Q: A single tryptophan sits among the helices and loops of this site on the HigA family addiction module antidote protein from Candidatus Brocadiales. The binder is a nanobody, and numbering runs sequentially along each chain.

Target: MTRQPTHPGEILKEDVFPALKLKPSKAAEALQISRQYMSDILNCHKPLTPFLCLKVGKLAGNGPELWMNMQSKYNLWEAQQNRENQKILAGVPTLKDLESTLKG

Starting binder: QVQLQESGGGLVQAGGSLRLSCAASAASVSFALMGWYRQAPGKERAAAAAAFSDGATYAADSVKGRFTISRDNAKNTVYLQMNSLKPEDTAVYYCAALDLSGGGYRYWGQGTQVTVSS

Folding the sequences together gives this model.
Amino acid sequence: MTRQPTHPGEILKEDVFPALKLKPSKAAEALQISRQYMSDILNCHKPLTPFLCLKVGKLAGNGPELWMNMQSKYNLWEAQQNRENQKILAGVPTLKDLESTLKG
Amino acid sequence: QVQLQESGGGLVQAGGSLRLSCAASAASVSFALMGWYRQAPGKERAAAAAAFSDGATYAADSVKGRFTISRDNAKNTVYLQMNSLKPEDTAVYYCAALDLSGGGYRYWGQGTQVTVSS
């Protein structure tokens, strides 16, 4: 089992928004998203979409790529921890598995 | 596998200065974010200052104008210059570094005590 990656909401909550003096309600307004979605992001319950990464990158001044990269790593980890996904993945062959079947 | 080593903490009188350093053991890793976080007695840990690899920096309102964060990316080292120290700055200061080239983890140092006497 791999360690849980840092969700981008954690960095926004702890580092970025406090430094900008942005309360969650004002951050939601600036990012043009609902207060509930903002809360879900800051509590690491929902992902930053690619478009939200663009908006956050503009607001924070560091571009969208860092935010999207963080979210992508978190998303991959989350998918790996899902037990139904693990069952399905167990049935997915490797290329070697497929090559063995074709030769045999 | 990434280890962070803080240094530079100690006891200083109010109005004084300290310079904290934090070096990461993984010399070839480019950290997306390096920062300083502090925990005062009875309080939750909170960001003091942070620097992104692209040069963007952030500082808590309580330390703006007094604390300056800087990075030496070649050495994977982050510094915190702390000027005009106040008793309220007394805390354990932790270094943290976010590695997006690997698993996306934020690694933490063991902390260094800063004590500001009045």
């Amino acid at each position: 089992m791999t360690r849980q990656p840092t969700h981008p909401g954690e960095i926004l909550k702890e580092d970025v928004f406090p430094a900008l003096k942005l309360k969650p309600s004002k951050a939601a307004e600036a990012l043009q998203i609902s207060r509930q979605y903002m809360s879900d992001i800051l509590n690491c319950h929902k992902p930053l979409t690619p478009f939200l990464c663009l908006k956050v990158g503009k607001l924070a001044g560091n571009g969208p790529e860092l935010w999207m990269n963080m979210q992508s790593k978190y998303n991959l980890w989350e998918a790996q921890q899902n037990r139904e996904n693990q069952k399905i993945l167990a049935g997915v062959p490797t290329l070697k598995d497929l090559e063995s079947t074709l030769k045999g | 596998q990434v280890q962070l080593q803080e240094s530079g903490g100690g006891l200083v009188q109010a109005g004084g200065s300290l310079r904290l350093s934090c070096a990461a053991s993984a010399a070839s890793v480019s950290f997306a974010l390096m920062g300083w976080y502090r925990q005062a007695p009875g309080k939750e840990r909170a960001a003091a200052a942070a620097a992104f690899s692209d040069g963007a920096t952030y500082a808590a309102d309580s330390v703006k104008g007094r604390f300056t964060i800087s990075r030496d990316n070649a050495k994977n080292t982050v510094y915190l210059q702390m000027n005009s120290l106040k008793p309220e700055d007394t805390a354990v200061y932790y270094c943290a570094a976010l590695d997006l080239s690997g698993g996306g983890y934020r690694y933490w140092g063991q902390g260094t005590q800063v004590t500001v006497s009045s």

What kind of evidence do we have?

A: All structures and outcomes here are computed, not measured in an experiment. Each trial makes substitutions in the parent, the best binder so far.

Q: The first trial is G104N/Y107H. In CDR3, G104 forms a backbone-to-backbone hydrogen bond with target T6, and Y107 grazes target R3. True or false: the pair weakens binding.

A: True, predicted binding is far weaker. No reliable pose emerges, so the contacts cannot say which substitution is responsible.

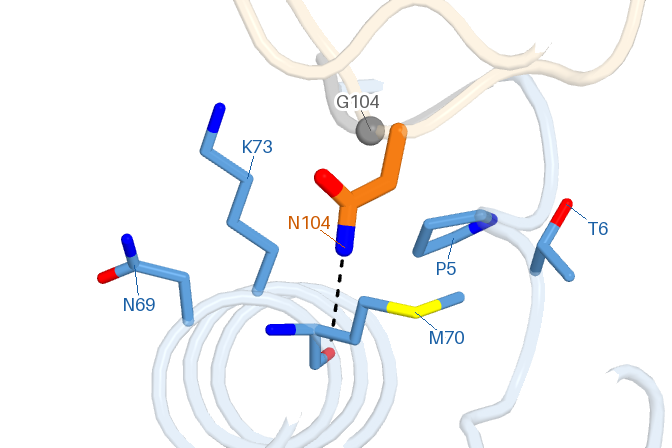
G104N near target T6, N69 and K73, with the old side chain gray, the new one orange and target residues blue. Dashes in these pictures mark polar contacts in a single prediction; a bond that most other predictions lack is treated as absent in the text.

Q: In CDR2, A56 brushes target N62, while L98 in CDR3 rests on target M70. Is A56V/L98G a better binder than the parent?

A: No, it is predicted to be much poorer, with no dependable placement. Glycine may leave a gap beside M70, though valine could also contribute.

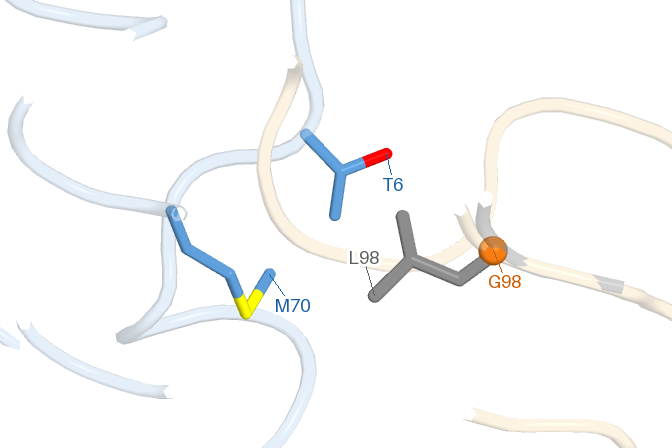
L98G laid onto the parent's pose, with target T6 and M70.

Q: G104T/R106Q changes that CDR3 glycine and a nearby arginine. R106 forms salt bridges with target E10, E14 and D15, lies against I11, and bonds to R3 and T6 through its backbone. Would this variant be preferred?

A: No, the predictions strongly favor the parent, and the variant's pose is uncertain. Neutral glutamine cannot form salt bridges, a plausible cost beside three acidic residues.

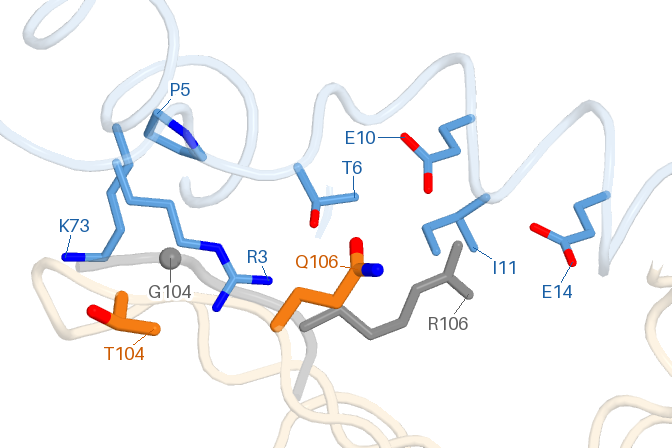
R106Q and G104T laid onto the parent's pose, near target T6, E10 and E14.

Q: D54 in CDR2 lightly touches target G61 and N62, and the backbone of G102 in CDR3 bonds to target K73. Is D54G/G102Y stronger or weaker?

A: Weaker, as modelled. Y102 keeps the bond, and G54 has no lasting contact. Binder Y37 and A47 stop packing on target E14, and binder F52 leaves target W67, suggesting a shifted fit.

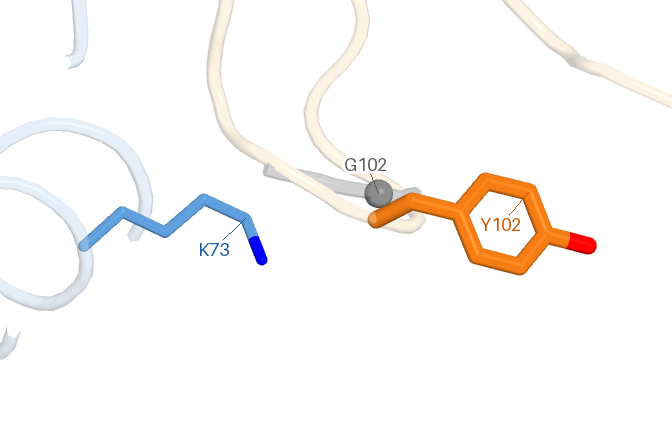
G102Y beside target K73.

Q: Y58 in CDR2 covers target V16, A19 and A60, hydrogen bonding to the A60 backbone. L100 in CDR3 meets target M70 and K73, with a backbone bond to K73. Describe how Y58A/L100M binds.

A: It is predicted to bind more tightly, and becomes the parent. A58 only skims target D15 and A19. M100 loses the backbone bond but adds target L66 and N69 to its contacts. Flexible methionine may follow this helix better, although neither substitution is tested alone.

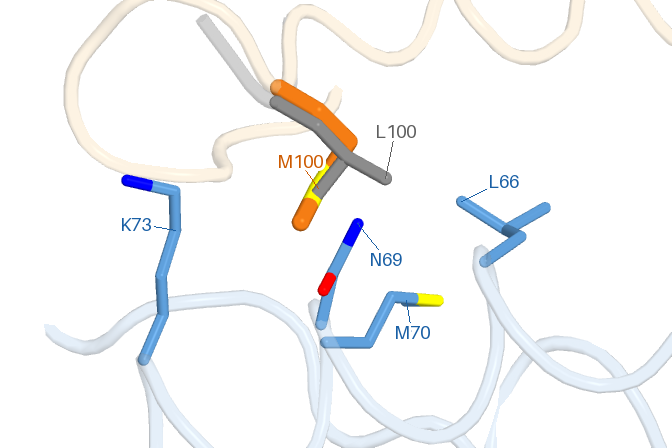
L100M against target L66, N69, M70 and K73.

Q: Binder A58 now skims the target, and Y107 still grazes target R3. What is the impact of A58L/Y107D?

A: Predicted binding strength increases, and both substitutions carry forward. L58 packs against target D15, V16 and A19, while D107 forms a salt bridge with R3. Added nonpolar contact and complementary charge could each help.

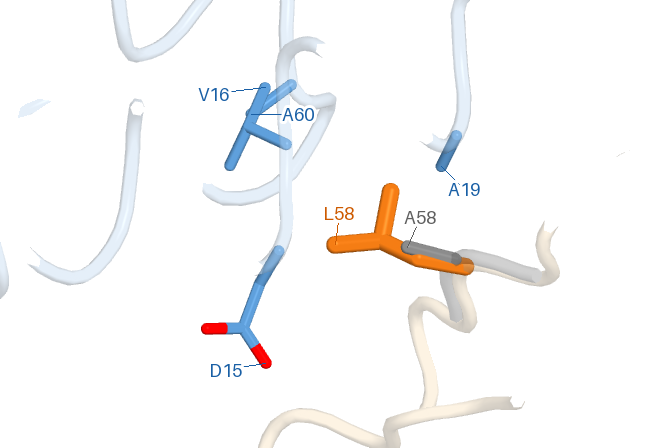
A58L beside target D15, V16, A19 and A60.

Q: A50L/D107R alters that salt-bridging aspartate and a CDR2 alanine just touching target D15. True or false: it weakens binding.

A: True, by a large predicted margin. R107 finds no steady partner, probably repelled by target R3. L50 presses on D15, and binder L98 gains target L66, but binder L33 loses target I11 and L58 loses D15 and A19. Crowding may add to the charge mismatch.

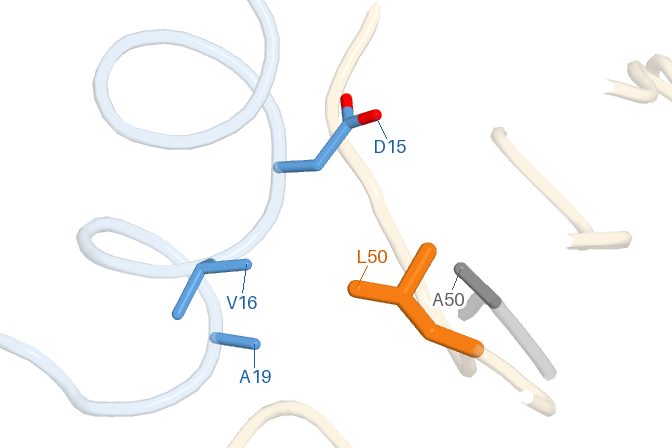
A50L near target D15, V16 and A19.

Q: Binder L98 contacts target M70, and G103 in CDR3 brushes target P5 and K73. Is L98F/G103F better than the parent?

A: No, it is computed to be much poorer. F98 reaches target T6 and M70, F103 meets P5, K73, L76 and W77, and binder M100 gains a backbone bond to K73. Yet binder R106 loses target E10 and I11, so the rings may displace more valuable contacts.

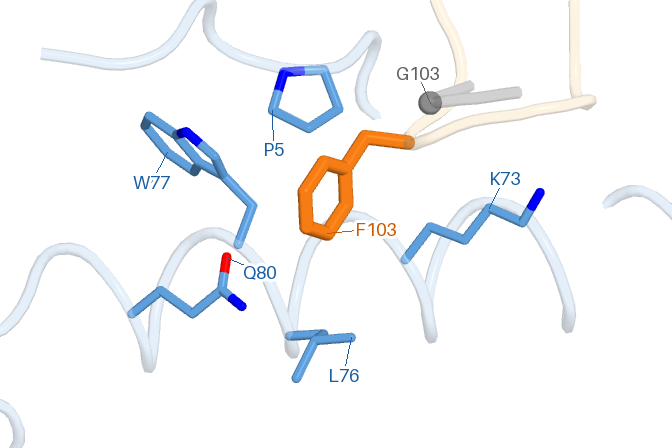
G103F with target P5, K73, L76 and W77.

Q: Binder L58 covers target D15, V16 and A19. Y105 in CDR3 lies along target R3, Q4 and P5, bonding to the R3 backbone. Would L58S/Y105F be preferred?

A: No, the parent is predicted to bind better. F105 keeps the packing without the bond, and S58 hardly reaches D15 and A19. Binder A32 also loses target L66, and F52 loses W67. Reduced nonpolar contact is one possible cause.

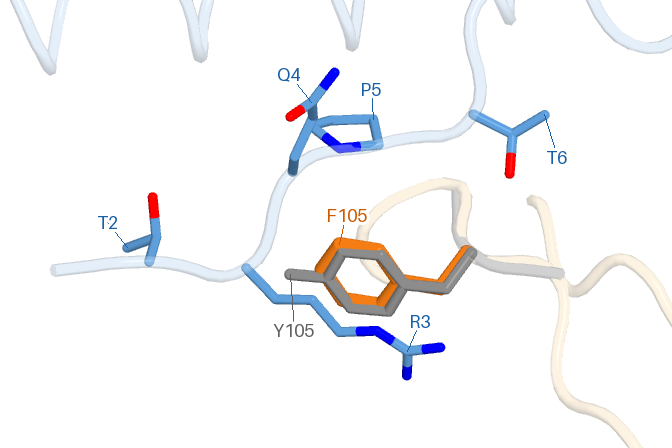
Y105F along target R3, Q4 and P5.

Q: G104I/R106D replaces the glycine bonded to target T6 and the arginine bridging target E10, E14 and D15. Stronger or weaker?

A: Far weaker in the prediction, with no trustworthy pose. Aspartate would face three like charges, and branched isoleucine may strain the loop.

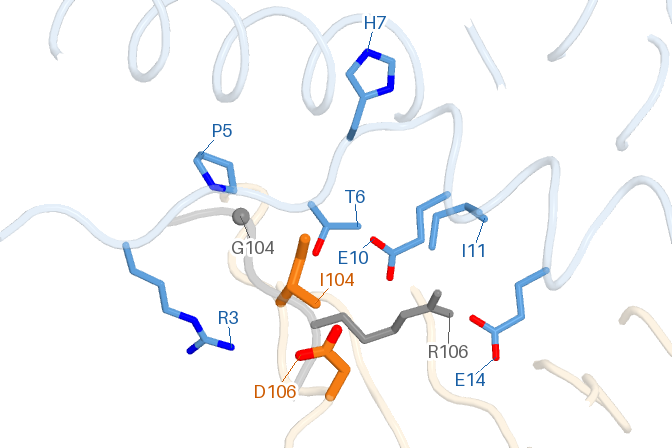
R106D and G104I laid onto the parent's pose, near target T6, E10 and E14.

Q: L33 in CDR1 leans on target I11, and binder L98 on target M70. Describe how L33K/L98G binds.

A: It is expected to bind much more weakly, and no convincing pose appears. Putting a charge beside I11 and stripping the side chain facing M70 probably spoils two hydrophobic contacts.

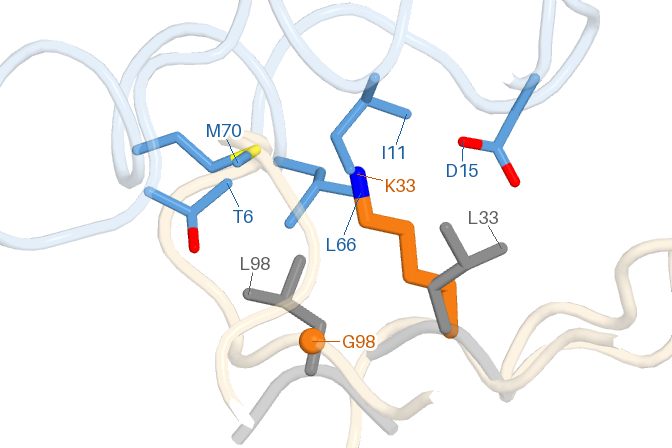
L33K and L98G laid onto the parent's pose, near target I11 and M70.

Q: A59 in CDR2 just reaches target A19, and binder G103 brushes target P5 and K73. What is the impact of A59G/G103D?

A: Predicted binding strength decreases. Both positions keep the same faint contacts, and D103 forms no salt bridge with K73. The contacts leave this loss unexplained.

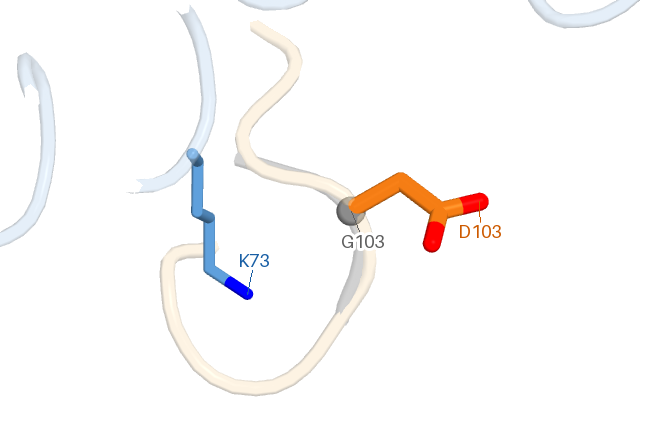
G103D near target K73.

Q: A59I/Y105M changes the alanine grazing target A19 and the tyrosine lying along target R3, Q4 and P5. True or false: it weakens binding.

A: False; predicted binding barely shifts, and the parent stays. I59 remains marginal. M105 packs on R3 and Q4 without the P5 contact or the hydrogen bond, which suggests neither is essential.

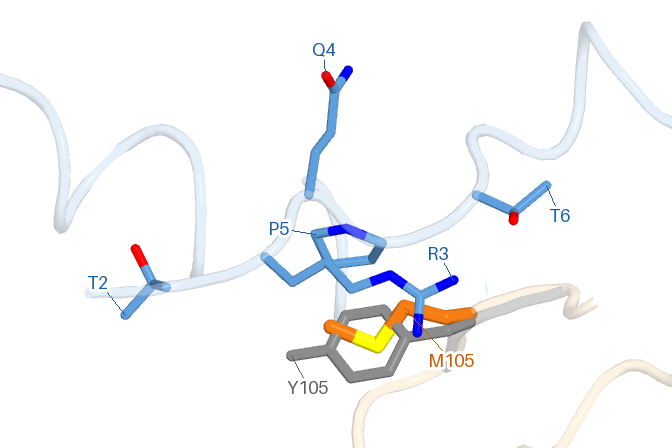
Y105M along target R3, Q4 and P5.

Q: F52 in CDR2 sits against target N62, L66 and W67, and binder G104 bonds to target T6. Is F52Y/G104N a better binder?

A: No, it is predicted to be far poorer. N104 keeps the T6 bond, adds hydrogen bonds to target N69 and touches K73. However, Y52 loses W67, binder A32 loses L66, and M100 loses K73. The new polar bonds apparently cannot repay the lost packing.

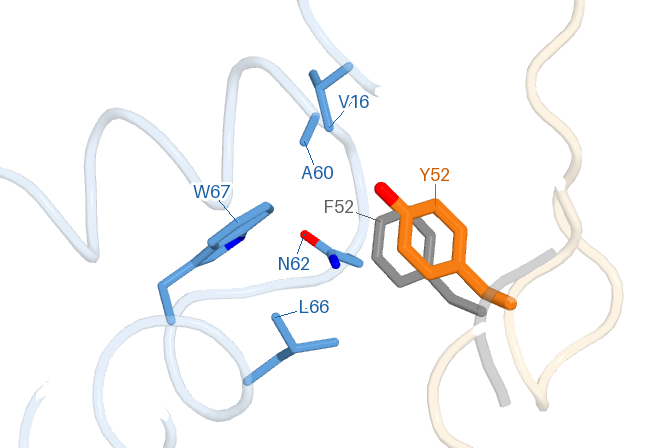
F52Y near target N62, L66 and W67.

Q: L58Q/G104S swaps the leucine on target D15, V16 and A19 and the glycine bonded to target T6. Would it be preferred?

A: No, the modelling favors the parent. Q58 keeps only V16 and A19. S104 holds T6 and adds target M70 and K73, and binder M100 gains a backbone bond to K73. But binder F52 loses target N62 and W67, and A32 loses L66. A side chain at 104 may nudge the binder out of position.

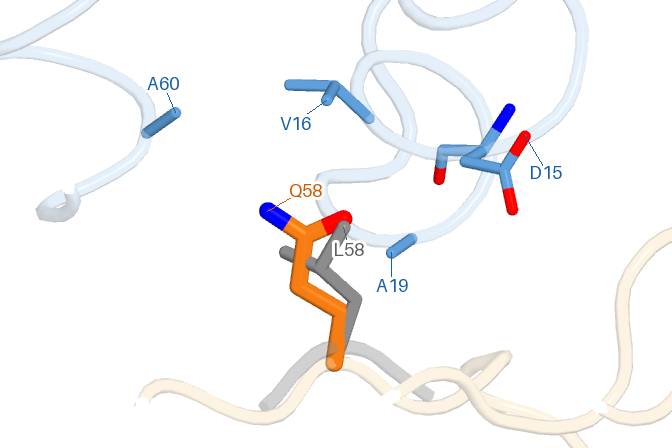
L58Q beside target D15, V16 and A19.

Q: Binder L98 rests on target M70, and R106 pairs with target E10, E14 and D15. Is L98F/R106G stronger or weaker?

A: Much weaker, as computed, and without a reliable pose. Glycine can supply none of the salt bridges, though the bulk of F98 may also matter.

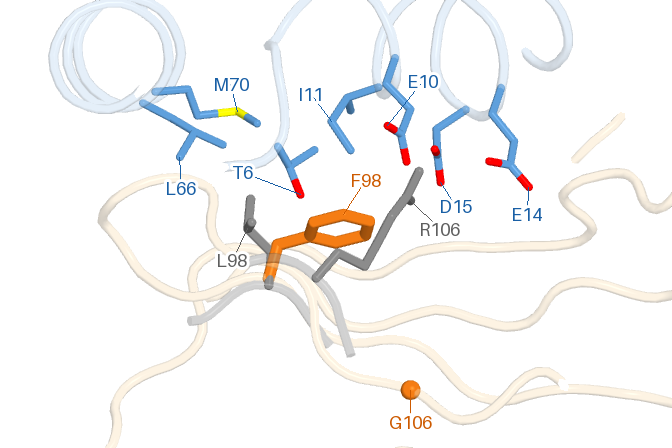
R106G and L98F laid onto the parent's pose, near target E10, E14, D15 and M70.

Q: Binder F52 contacts target N62, L66 and W67, while Y105 contacts target R3, Q4 and P5. Describe how F52S/Y105E binds.

A: It is predicted to bind far more weakly. S52 makes no stable contact, E105 touches only R3, and binder A32 loses L66. Removing both rings probably gives up too much packing.

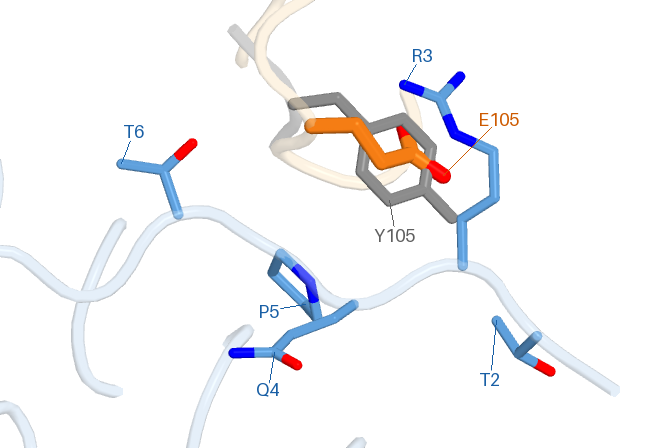
Y105E along target R3, Q4 and P5.

Q: Which design comes out best?

A: The one carrying Y58L/L100M/Y107D relative to the start. Its predicted binding is far better, with moderate confidence in the interface.

Final binder: QVQLQESGGGLVQAGGSLRLSCAASAASVSFALMGWYRQAPGKERAAAAAAFSDGATLAADSVKGRFTISRDNAKNTVYLQMNSLKPEDTAVYYCAALDMSGGGYRDWGQGTQVTVSS

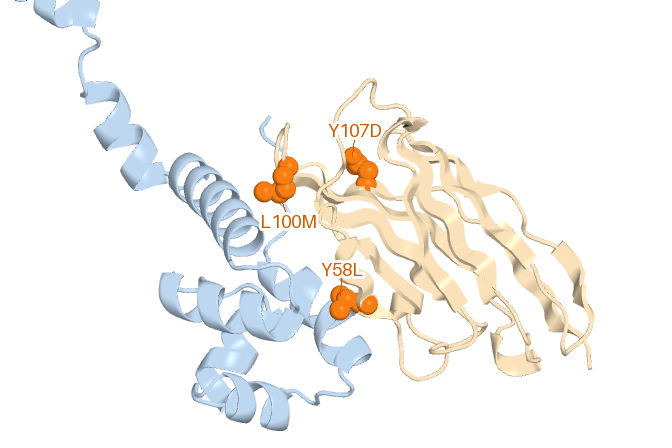
The final complex, with the target pale blue, the binder pale orange and side chains that differ from the start as orange spheres.

Q: What does this target want from a binder?

A: Every trial pairs two substitutions, so lessons about single positions are inferences. The predictions favor complementary charges: binder R106 against target E10, E14 and D15, and binder D107 against target R3. In the framework, unchanged throughout, R45 pairs with target E14, D61 with K21, and Y37 bonds to D15.

They also favor well-fitted nonpolar side chains: binder L33 on target I11, F52 on L66 and W67, L58 on V16 and A19, L98 on M70, and M100 along L66 to K73. Position 105 appears to accept tyrosine or methionine.

They disfavor replacing R106, a positive charge at 107, polar residues at 33, 52 or 58, and either glycine or phenylalanine at 98. The glycines at 102 to 104 seem best kept, since every variant replacing one is predicted to bind worse, even when it gains contacts.